Q: What are the starting molecules, and how does the design sit?

A: The target is the archaeal UPF0147 protein EU549_02265: MPTEEGQDDNEGNKEYLDSDDDEEYDDDEYDDDEYDDEIDPEETIQQIIQLLAQVCNNSSVPRNIRRAADDAIRILESEKGTPAHKASNAISILDEISQDPNCPLYARTKIWNTVSLLETIQD

The starting design is a 92-residue minibinder: KYKKKKKKKKKKLKRKKLKKRLKRLKKYKKLMKKDLKKIKKKKKKKKSGHHHDGDDDMSLDELQHMFISFSKNIKFTTKLIKKVKKKLKKLQ

Modelled complex:
């Protein structure tokens, strides 16, 4: 019997993702340098726009969610405002639709990825 | 004196923004973990070969892709939480 299927049967899978209770979640194995050294707000914004475009272009995603993603793209592409200001506005839009029960899991995945990246852009 | 007051006010505002960011990041991590549980359940049902809902039309490969994506994002968000905590410590 493969043990991988058993991971869903009980809370034993806590040790995979539950890091708050134990010291086993040392982040030393995942090097922060990749993002710290190469975090350019413009490049990060382009990555975010690409993720949001995947949401906008997917007709299976409800219209209100596709529109919110488009609104966020337009804010990020705007020439007005600092990158931090634009990121804050985009976060407000995306945070609300991420909680929409009609948002499909695959779209919500991309939305949270973009919100996490937006949090790296600051004054 | 005037410069000192302005600098202290700026620092206080920066700490407030970082605390709000930390709260949001912790919220995102919790929500992503909840969705990861949903993906695990869908993968288990798909492996059993018994499903009756059109909502579960996603292939096992698509579910695996989403599982990896959420896992990566949870790790990334955890790193951001650590960075924000470190910045807050410096602003004590």
């Amino acid at each position: 019997m493969p043990t991988e299927e058993g991971q869903d049967d009980n809370e034993g899978n806590k040790e995979y993702l539950d890091s708050d209770d134990d010291e086993e979640y040392d982040d030393d194995e995942y090097d922060d340098d990749e993002y710290d050294d190469e975090i350019d707000p413009e490049e990060t914004i382009q990555q975010i726009i690409q993720l949001l475009a995947q949401v906008c272009n997917n007709s299976s995603v409800p219209r209100n969610i596709r529109r919110a993603a488009d609104d966020a793209i337009r804010i990020l592409e705007s020439e007005k405002g600092t990158p931090a200001h634009k990121a804050s506005n985009a976060i407000s839009i995306l945070d609300e639709i991420s909680q929409d029960p009609n948002c499909p899991l695959y779209a919500r995945t991309k939305i949270w990825n973009t919100v996490s990246l937006l949090e790296t852009i600051q004054d | 004196k005037y410069k000192k007051k302005k600098k202290k006010k700026k620092k206080k505002l920066k700490r407030k923004k970082l605390k709000k960011r930390l709260k949001r990041l912790k919220k995102y991590k919790k929500l992503m973990k909840k969705d990861l549980k949903k993906i695990k359940k869908k993968k288990k049902k798909k492996k059993s070969g018994h499903h009756h809902d059109g909502d579960d039309d996603m292939s096992l490969d698509e579910l695996q892709h989403m599982f990896i994506s959420f896992s990566k994002n949870i790790k990334f968000t955890t790193k951001l939480i650590k960075k924000v905590k470190k910045k807050l410590k410096k602003l004590q």

Every structure here is predicted, and every effect reflects a computed assessment of the interface, not a measurement.

Two binder helices lie against the target's C-terminal helical region. On the first, Arg21 and Arg24 form salt bridges with target Glu119, while Leu31 and Met32 cover target Trp112. On the second, Asn73 and Thr77 hydrogen-bond to target Ser116, flanked by the binder's hydrophobic Phe70, Phe76 and Leu80. Each step makes replacements in the parent, meaning the best design so far.

Q: What does K33R do?

A: Binder Lys33, on the first helix, has no lasting target contact. The replacement is predicted to be harmless, and the parent stays. Arginine only grazes target Asp20, probably too lightly to matter.

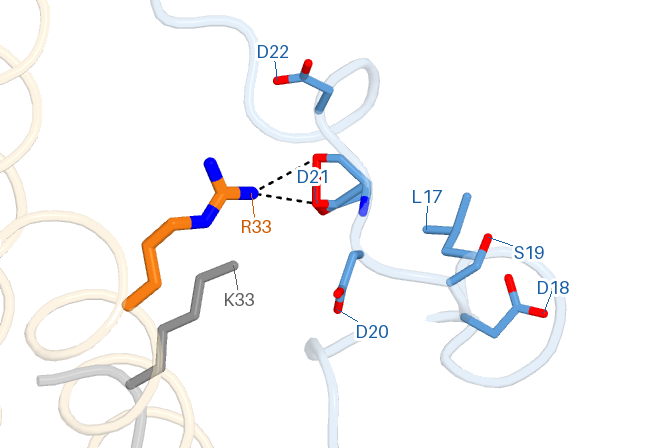
K33R near target Leu17 to Asp22, with the old side chain gray, the new one orange and target residues blue. Each close-up shows one of several predicted models, with close polar atoms joined by dashes; the text follows the consensus of the predictions, so the two can differ.

Q: And L80A?

A: Binder Leu80, on the second helix, rests against target Thr120. Predicted binding is weaker, so leucine stays. Alanine hardly reaches the threonine, and the binder repositions. New polar contacts, including binder Lys87 with target Asp123, apparently cannot repay the lost packing.

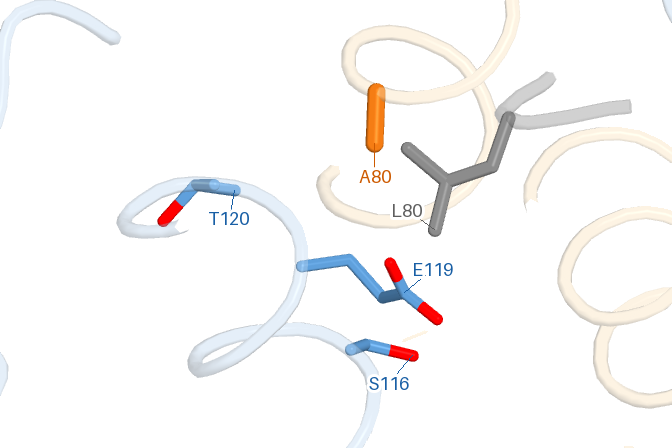
L80A beside target Ser116, Glu119 and Thr120.

Q: What about K47Y+N73E?

A: Binder Lys47 has no steady partner. Binder Asn73 lies against target Asn113 and hydrogen-bonds to the target's Ser116 and Trp112 backbone. The pair is predicted to be very harmful and is dropped. No reliable placement emerges, so new contacts are unknown. Glutamate adds charge and cannot donate hydrogen bonds as asparagine does, a plausible cause, though the replacements are not separated.

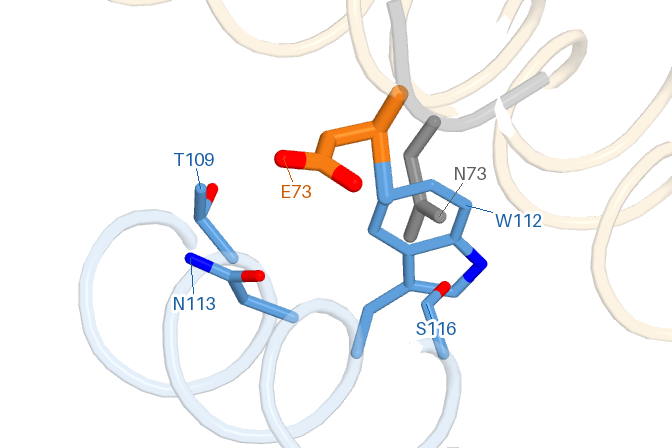
N73E among target Thr109, Trp112, Asn113 and Ser116.

Q: How does the charge reversal K83E fare?

A: Binder Lys83, late in the second helix, touches target Asp32 and pairs with target Asp36. Predicted binding is essentially unchanged, and the parent stands. Glutamate finds no stable partner, suggesting that the salt bridge to this acidic stretch contributes little.

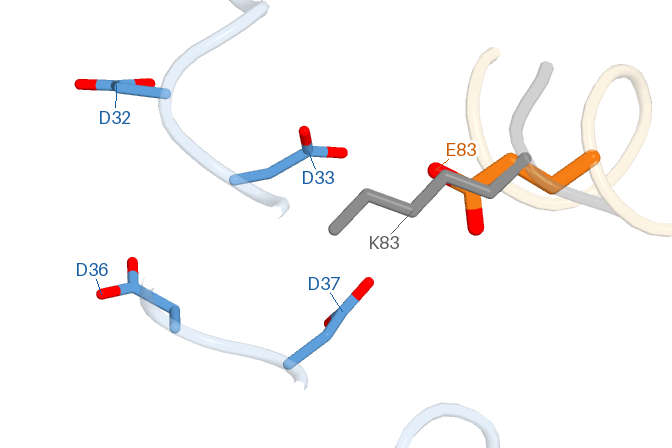
K83E with target Asp32, Asp33, Asp36 and Asp37.

Q: And the same reversal on the first helix, K44E?

A: Binder Lys44 makes no regular target contact. This is predicted to be harmless and is not kept. The binder settles a different way, but glutamate also stays free of the target, which likely explains the tolerance.

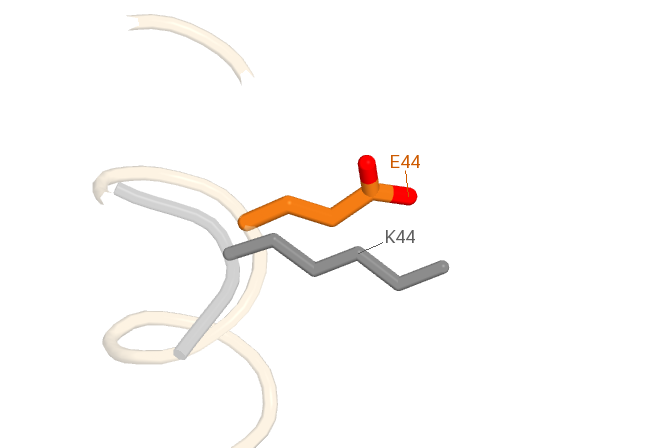
K44E, with the old binder laid onto the new pose and no target residue near enough to draw.

Q: What happens with R24M+N73M?

A: Binder Arg24 pairs with target Glu119, and binder Asn73 bonds to target Trp112 and Ser116. Predicted binding is far weaker, and the parent remains. The complex is too uncertain to read contacts from. Methionine can reproduce neither the salt bridge nor the amide's hydrogen bonds, so either loss could be responsible.

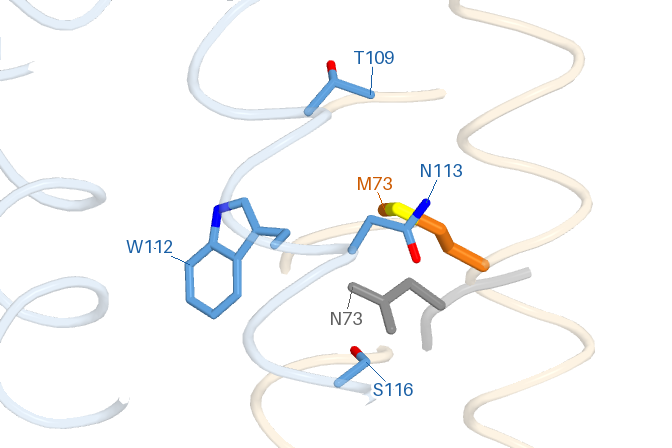
N73M among target Thr109, Trp112, Asn113 and Ser116.

Q: What comes of M32F+K75V?

A: Binder Met32 leans on target Trp112, while binder Lys75 lacks a consistent partner. The step is predicted to be very harmful and is discarded. Phenylalanine still meets the tryptophan and valine reaches target Tyr30, but the binder moves. Its Asn73 loses the bond to the target's Trp112 backbone, and its Thr77 the bond to target Ser116, which may account for the damage.

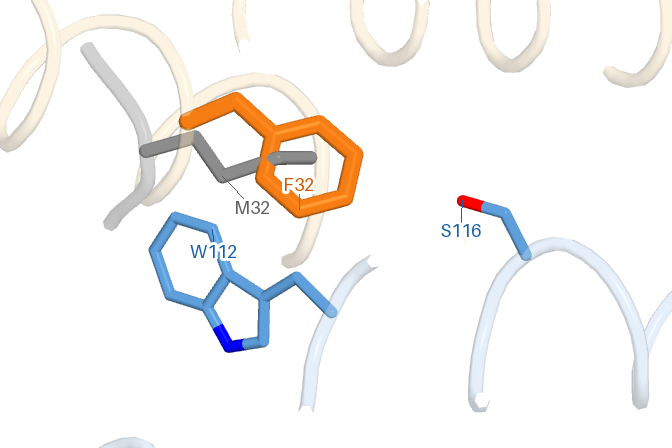
M32F, from the paired replacement, beside target Trp112 and Ser116.

Q: And M32F alone?

A: This changes only the methionine lying against target Trp112. Predicted binding is weaker, though less severely than with the pair, and methionine stays. Phenylalanine keeps the contact, but a rigid ring may fit there less well than a flexible chain. The comparison suggests that K75V adds harm, at least alongside M32F.

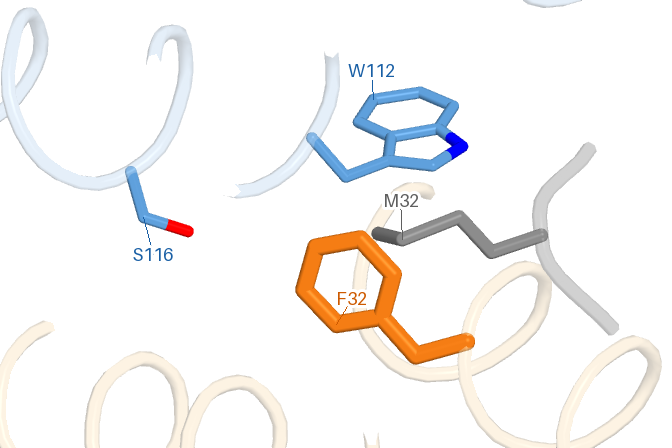
M32F alone beside target Trp112 and Ser116.

Q: What does F70T+F76Y do?

A: Binder Phe70 covers target Thr109 and Trp112, and binder Phe76 nestles among target Tyr35, Ser116, Leu117 and Thr120. The pair is predicted to be harmless but is not adopted. Threonine only brushes target Thr109, tyrosine keeps just target Thr120, and binder Asn73 loses hydrogen bonds as the binder moves. These thinner contacts do not explain the unchanged outcome.

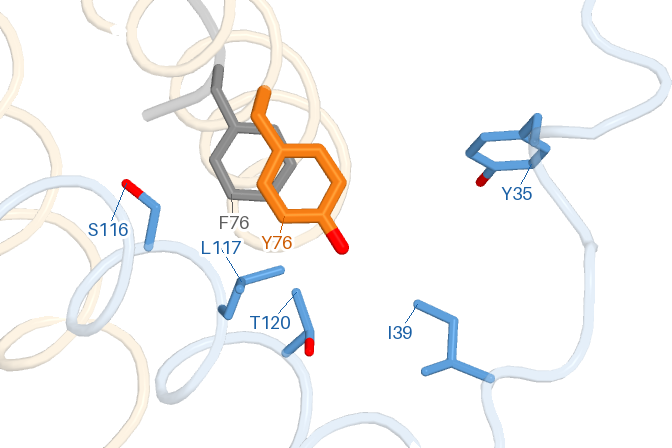
F76Y with target Tyr35, Ile39, Ser116, Leu117 and Thr120.

Q: How about K29R?

A: Binder Lys29, on the first helix, holds nothing on the target. Predicted binding stays level, and so the parent is retained. Arginine forms a salt bridge with target Asp22, perhaps too exposed to water to add much.

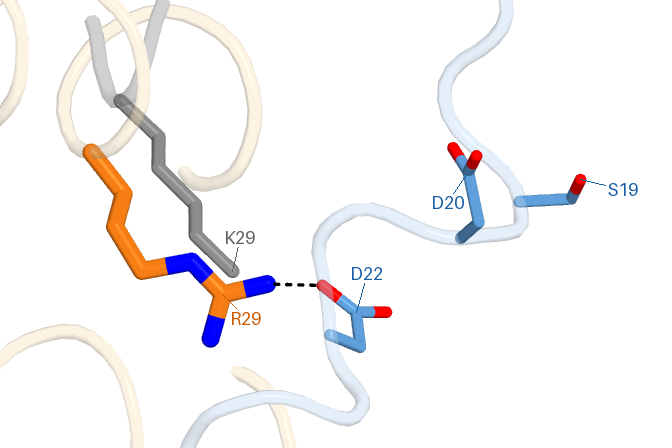
K29R near target Ser19, Asp20 and Asp22.

Q: What about N73A?

A: This removes the binder amide that touches target Asn113 and bonds to target Trp112 and Ser116. It is predicted to be harmful, so asparagine stays. In the repositioned binder, alanine only skims target Asn113 and Ser116. This single replacement shows that asparagine contributes in the prediction, probably through both fit and hydrogen bonding.

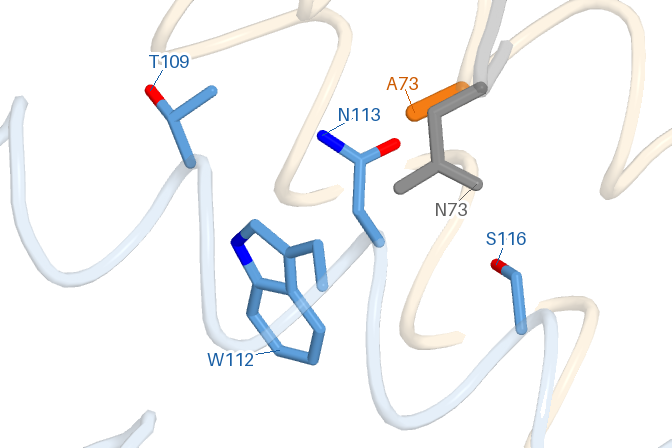
N73A among target Thr109, Trp112, Asn113 and Ser116.

Q: And S69Q+K82N?

A: On the second helix, binder Ser69 lightly touches target Thr109 and Asn113, and binder Lys82 grazes target Asp27. The predicted effect is neutral, leaving the parent in place. Glutamine brushes target Thr109, and the new asparagine has no partner. Binder Asn73 trades its hydrogen bonds for one to the target's Thr109 backbone, which may compensate.

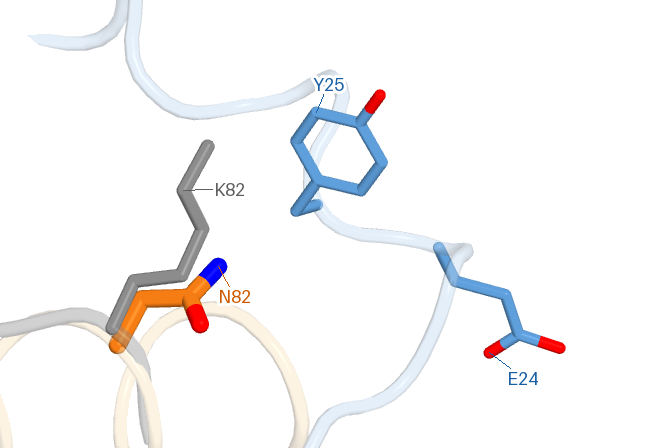
K82N near target Glu24 and Tyr25, with the old binder laid onto the new pose.

Q: What follows from K79H+K83H?

A: Binder Lys79 just reaches target Asp27 and Tyr35, while binder Lys83 meets target Asp32 and Asp36. The pair is predicted to be harmless and is not carried forward. Neither histidine holds a target contact, again suggesting that these lysines are dispensable.

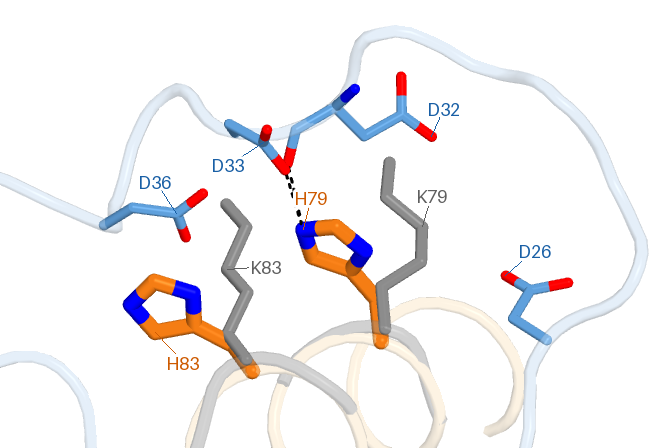
K79H+K83H near target Asp26, Asp32, Asp33 and Asp36, with the old binder laid onto the new pose.

Q: What does Y28L do?

A: Binder Tyr28, on the first helix, lies against target Val115 and Glu119. The replacement is predicted to be helpful, and this design becomes the parent. Leucine instead contacts target Trp112 and Ser116. As the binder resettles, its Met66 reaches target Thr109 and its Lys27 loses a salt bridge with target Asp95. The smaller hydrophobic side chain probably fits more snugly beside the tryptophan.

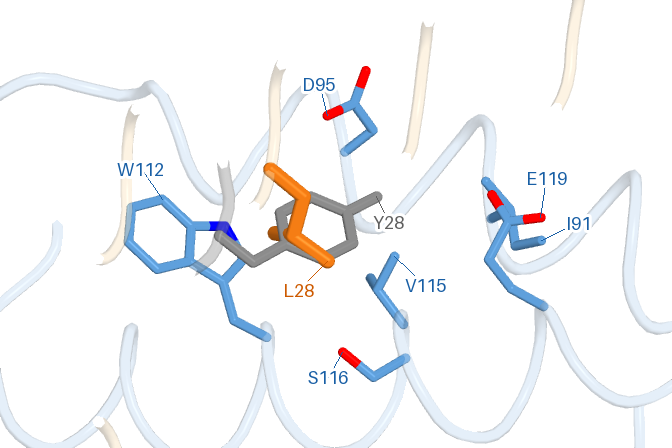
Y28L with target Ile91, Asp95, Trp112, Val115, Ser116 and Glu119.

Q: On that parent, how does F67K+F76A fare?

A: Binder Phe67 has no steady contact, whereas binder Phe76 sits among target Tyr35, Ser116, Leu117 and Thr120. Predicted binding is much weaker, and both phenylalanines stay. Lysine pairs with target Asp21, but alanine scarcely meets target Ser116, and binder Asn73 loses its bond to the target's Trp112 backbone. Emptying the space filled by the ring at 76 is a likely cause, though it is not isolated.

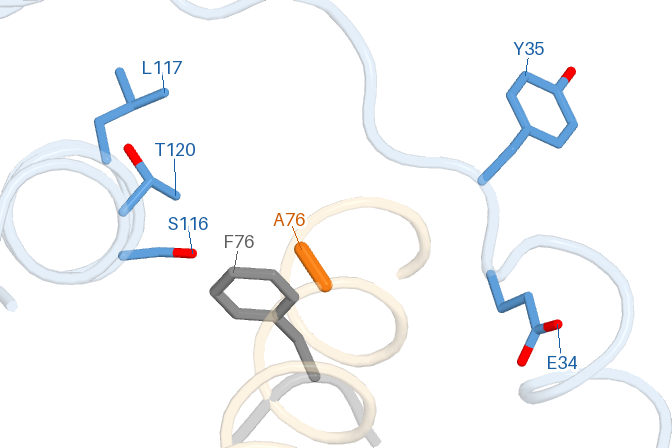
F76A with target Glu34, Tyr35, Ser116, Leu117 and Thr120.

Q: And K86R?

A: Binder Lys86, near the end of the second helix, has no persistent partner. The replacement is predicted to be harmless, and the parent is unchanged. Arginine pairs with target Asp32 while binder Lys83 lets go of target Asp37, so gains and losses may cancel.

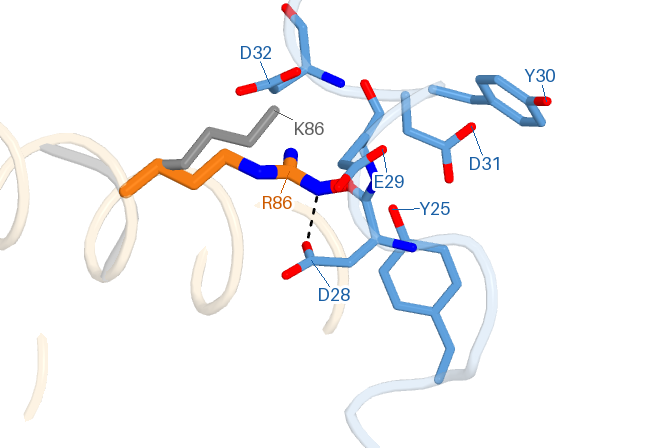
K86R near target Tyr25 and Asp28 to Asp32, with the old binder laid onto the new pose.

Q: What about L25R+F76L?

A: Binder Leu25 rests on target Glu119, and binder Phe76 covers the patch around target Leu117. The pair is predicted to be very harmful and is set aside. Arginine pairs with target Glu119 and Asp123, but binder Arg21 and Arg24 lose their bridges to that glutamate. The new leucine misses target Leu117. Competition among arginines, reduced packing or both could be responsible.

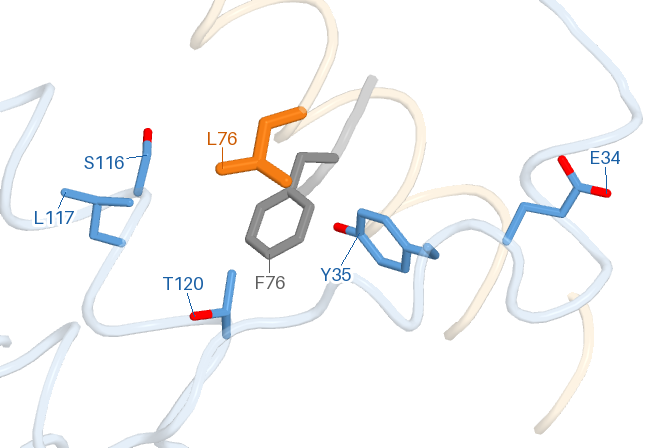
F76L with target Glu34, Tyr35, Ser116, Leu117 and Thr120.

Q: What happens with R21K+L28I?

A: Binder Arg21 pairs with target Glu119 and bonds to target Gln122, and binder Leu28 touches target Trp112 and Ser116. Predicted binding is weaker, so neither replacement is kept. Lysine bonds to the target's Glu119 backbone without the salt bridge, and isoleucine contacts target Trp112 and Val115. Binder Ser69 and Asn73 lose hydrogen bonds to target Asn113. Either conservative change may be enough to unsettle the fit.

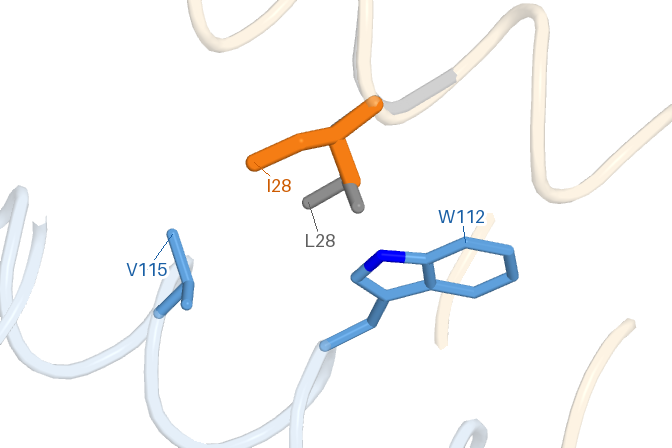
L28I beside target Trp112 and Val115, with the old binder laid onto the new pose.

Q: And M58Y+F70V?

A: Binder Met58, in the loop between the helices, only grazes target Tyr106, and binder Phe70 covers target Thr109 and Trp112. Predicted binding is stronger, making this the parent. Tyrosine lies against target Leu105 and Tyr106 and hydrogen-bonds to their backbone, while valine keeps the contact with target Thr109. The loop plausibly gains an anchor, although the smaller valine may also help the binder settle.

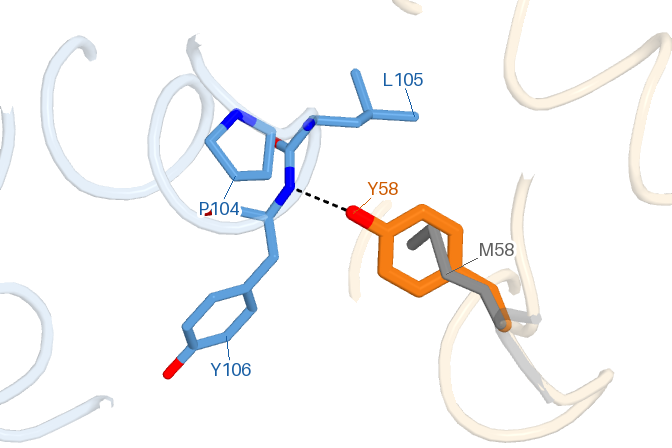
M58Y with target Pro104, Leu105 and Tyr106, with the old binder laid onto the new pose.

Q: Which design comes out best overall?

A: It carries Y28L+M58Y+F70V: KYKKKKKKKKKKLKRKKLKKRLKRLKKLKKLMKKDLKKIKKKKKKKKSGHHHDGDDDYSLDELQHMFISVSKNIKFTTKLIKKVKKKLKKLQ

Its predicted binding is far stronger than that of the starting design, and its interface is modelled with confidence.

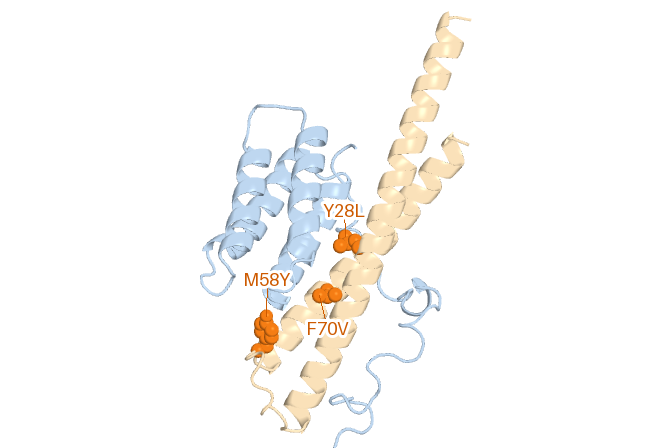
The whole final complex, with the target pale blue, the binder pale orange and side chains that differ from the start as orange spheres.

Q: What does this target want from a binder?

A: The predictions favor aliphatic side chains around target Trp112, supplied by binder Leu28, Leu31 and Met32. Leucine does better than tyrosine at 28, and methionine better than phenylalanine at 32. Beside these sits a polar center, where binder Asn73, supported by Ser69 and Thr77, bonds to the target's Trp112 backbone, Asn113 and Ser116.

Toward target Leu117 and Thr120, they favor hydrophobic bulk, with leucine at binder position 80 and probably an aromatic ring at 76. Binder Arg21 and Arg24 complement target Glu119. At the other end, binder Tyr58 against target Leu105 and Tyr106 is favored together with Val70 on the binder's second helix.

The predictions argue against alanine at binder positions 73 and 80 and, on evidence from paired replacements only, against glutamate or methionine at 73, smaller residues at 76 and disturbing the salt bridges to target Glu119. Adding salt bridges to the target's acidic N-terminal stretch brings no predicted gain.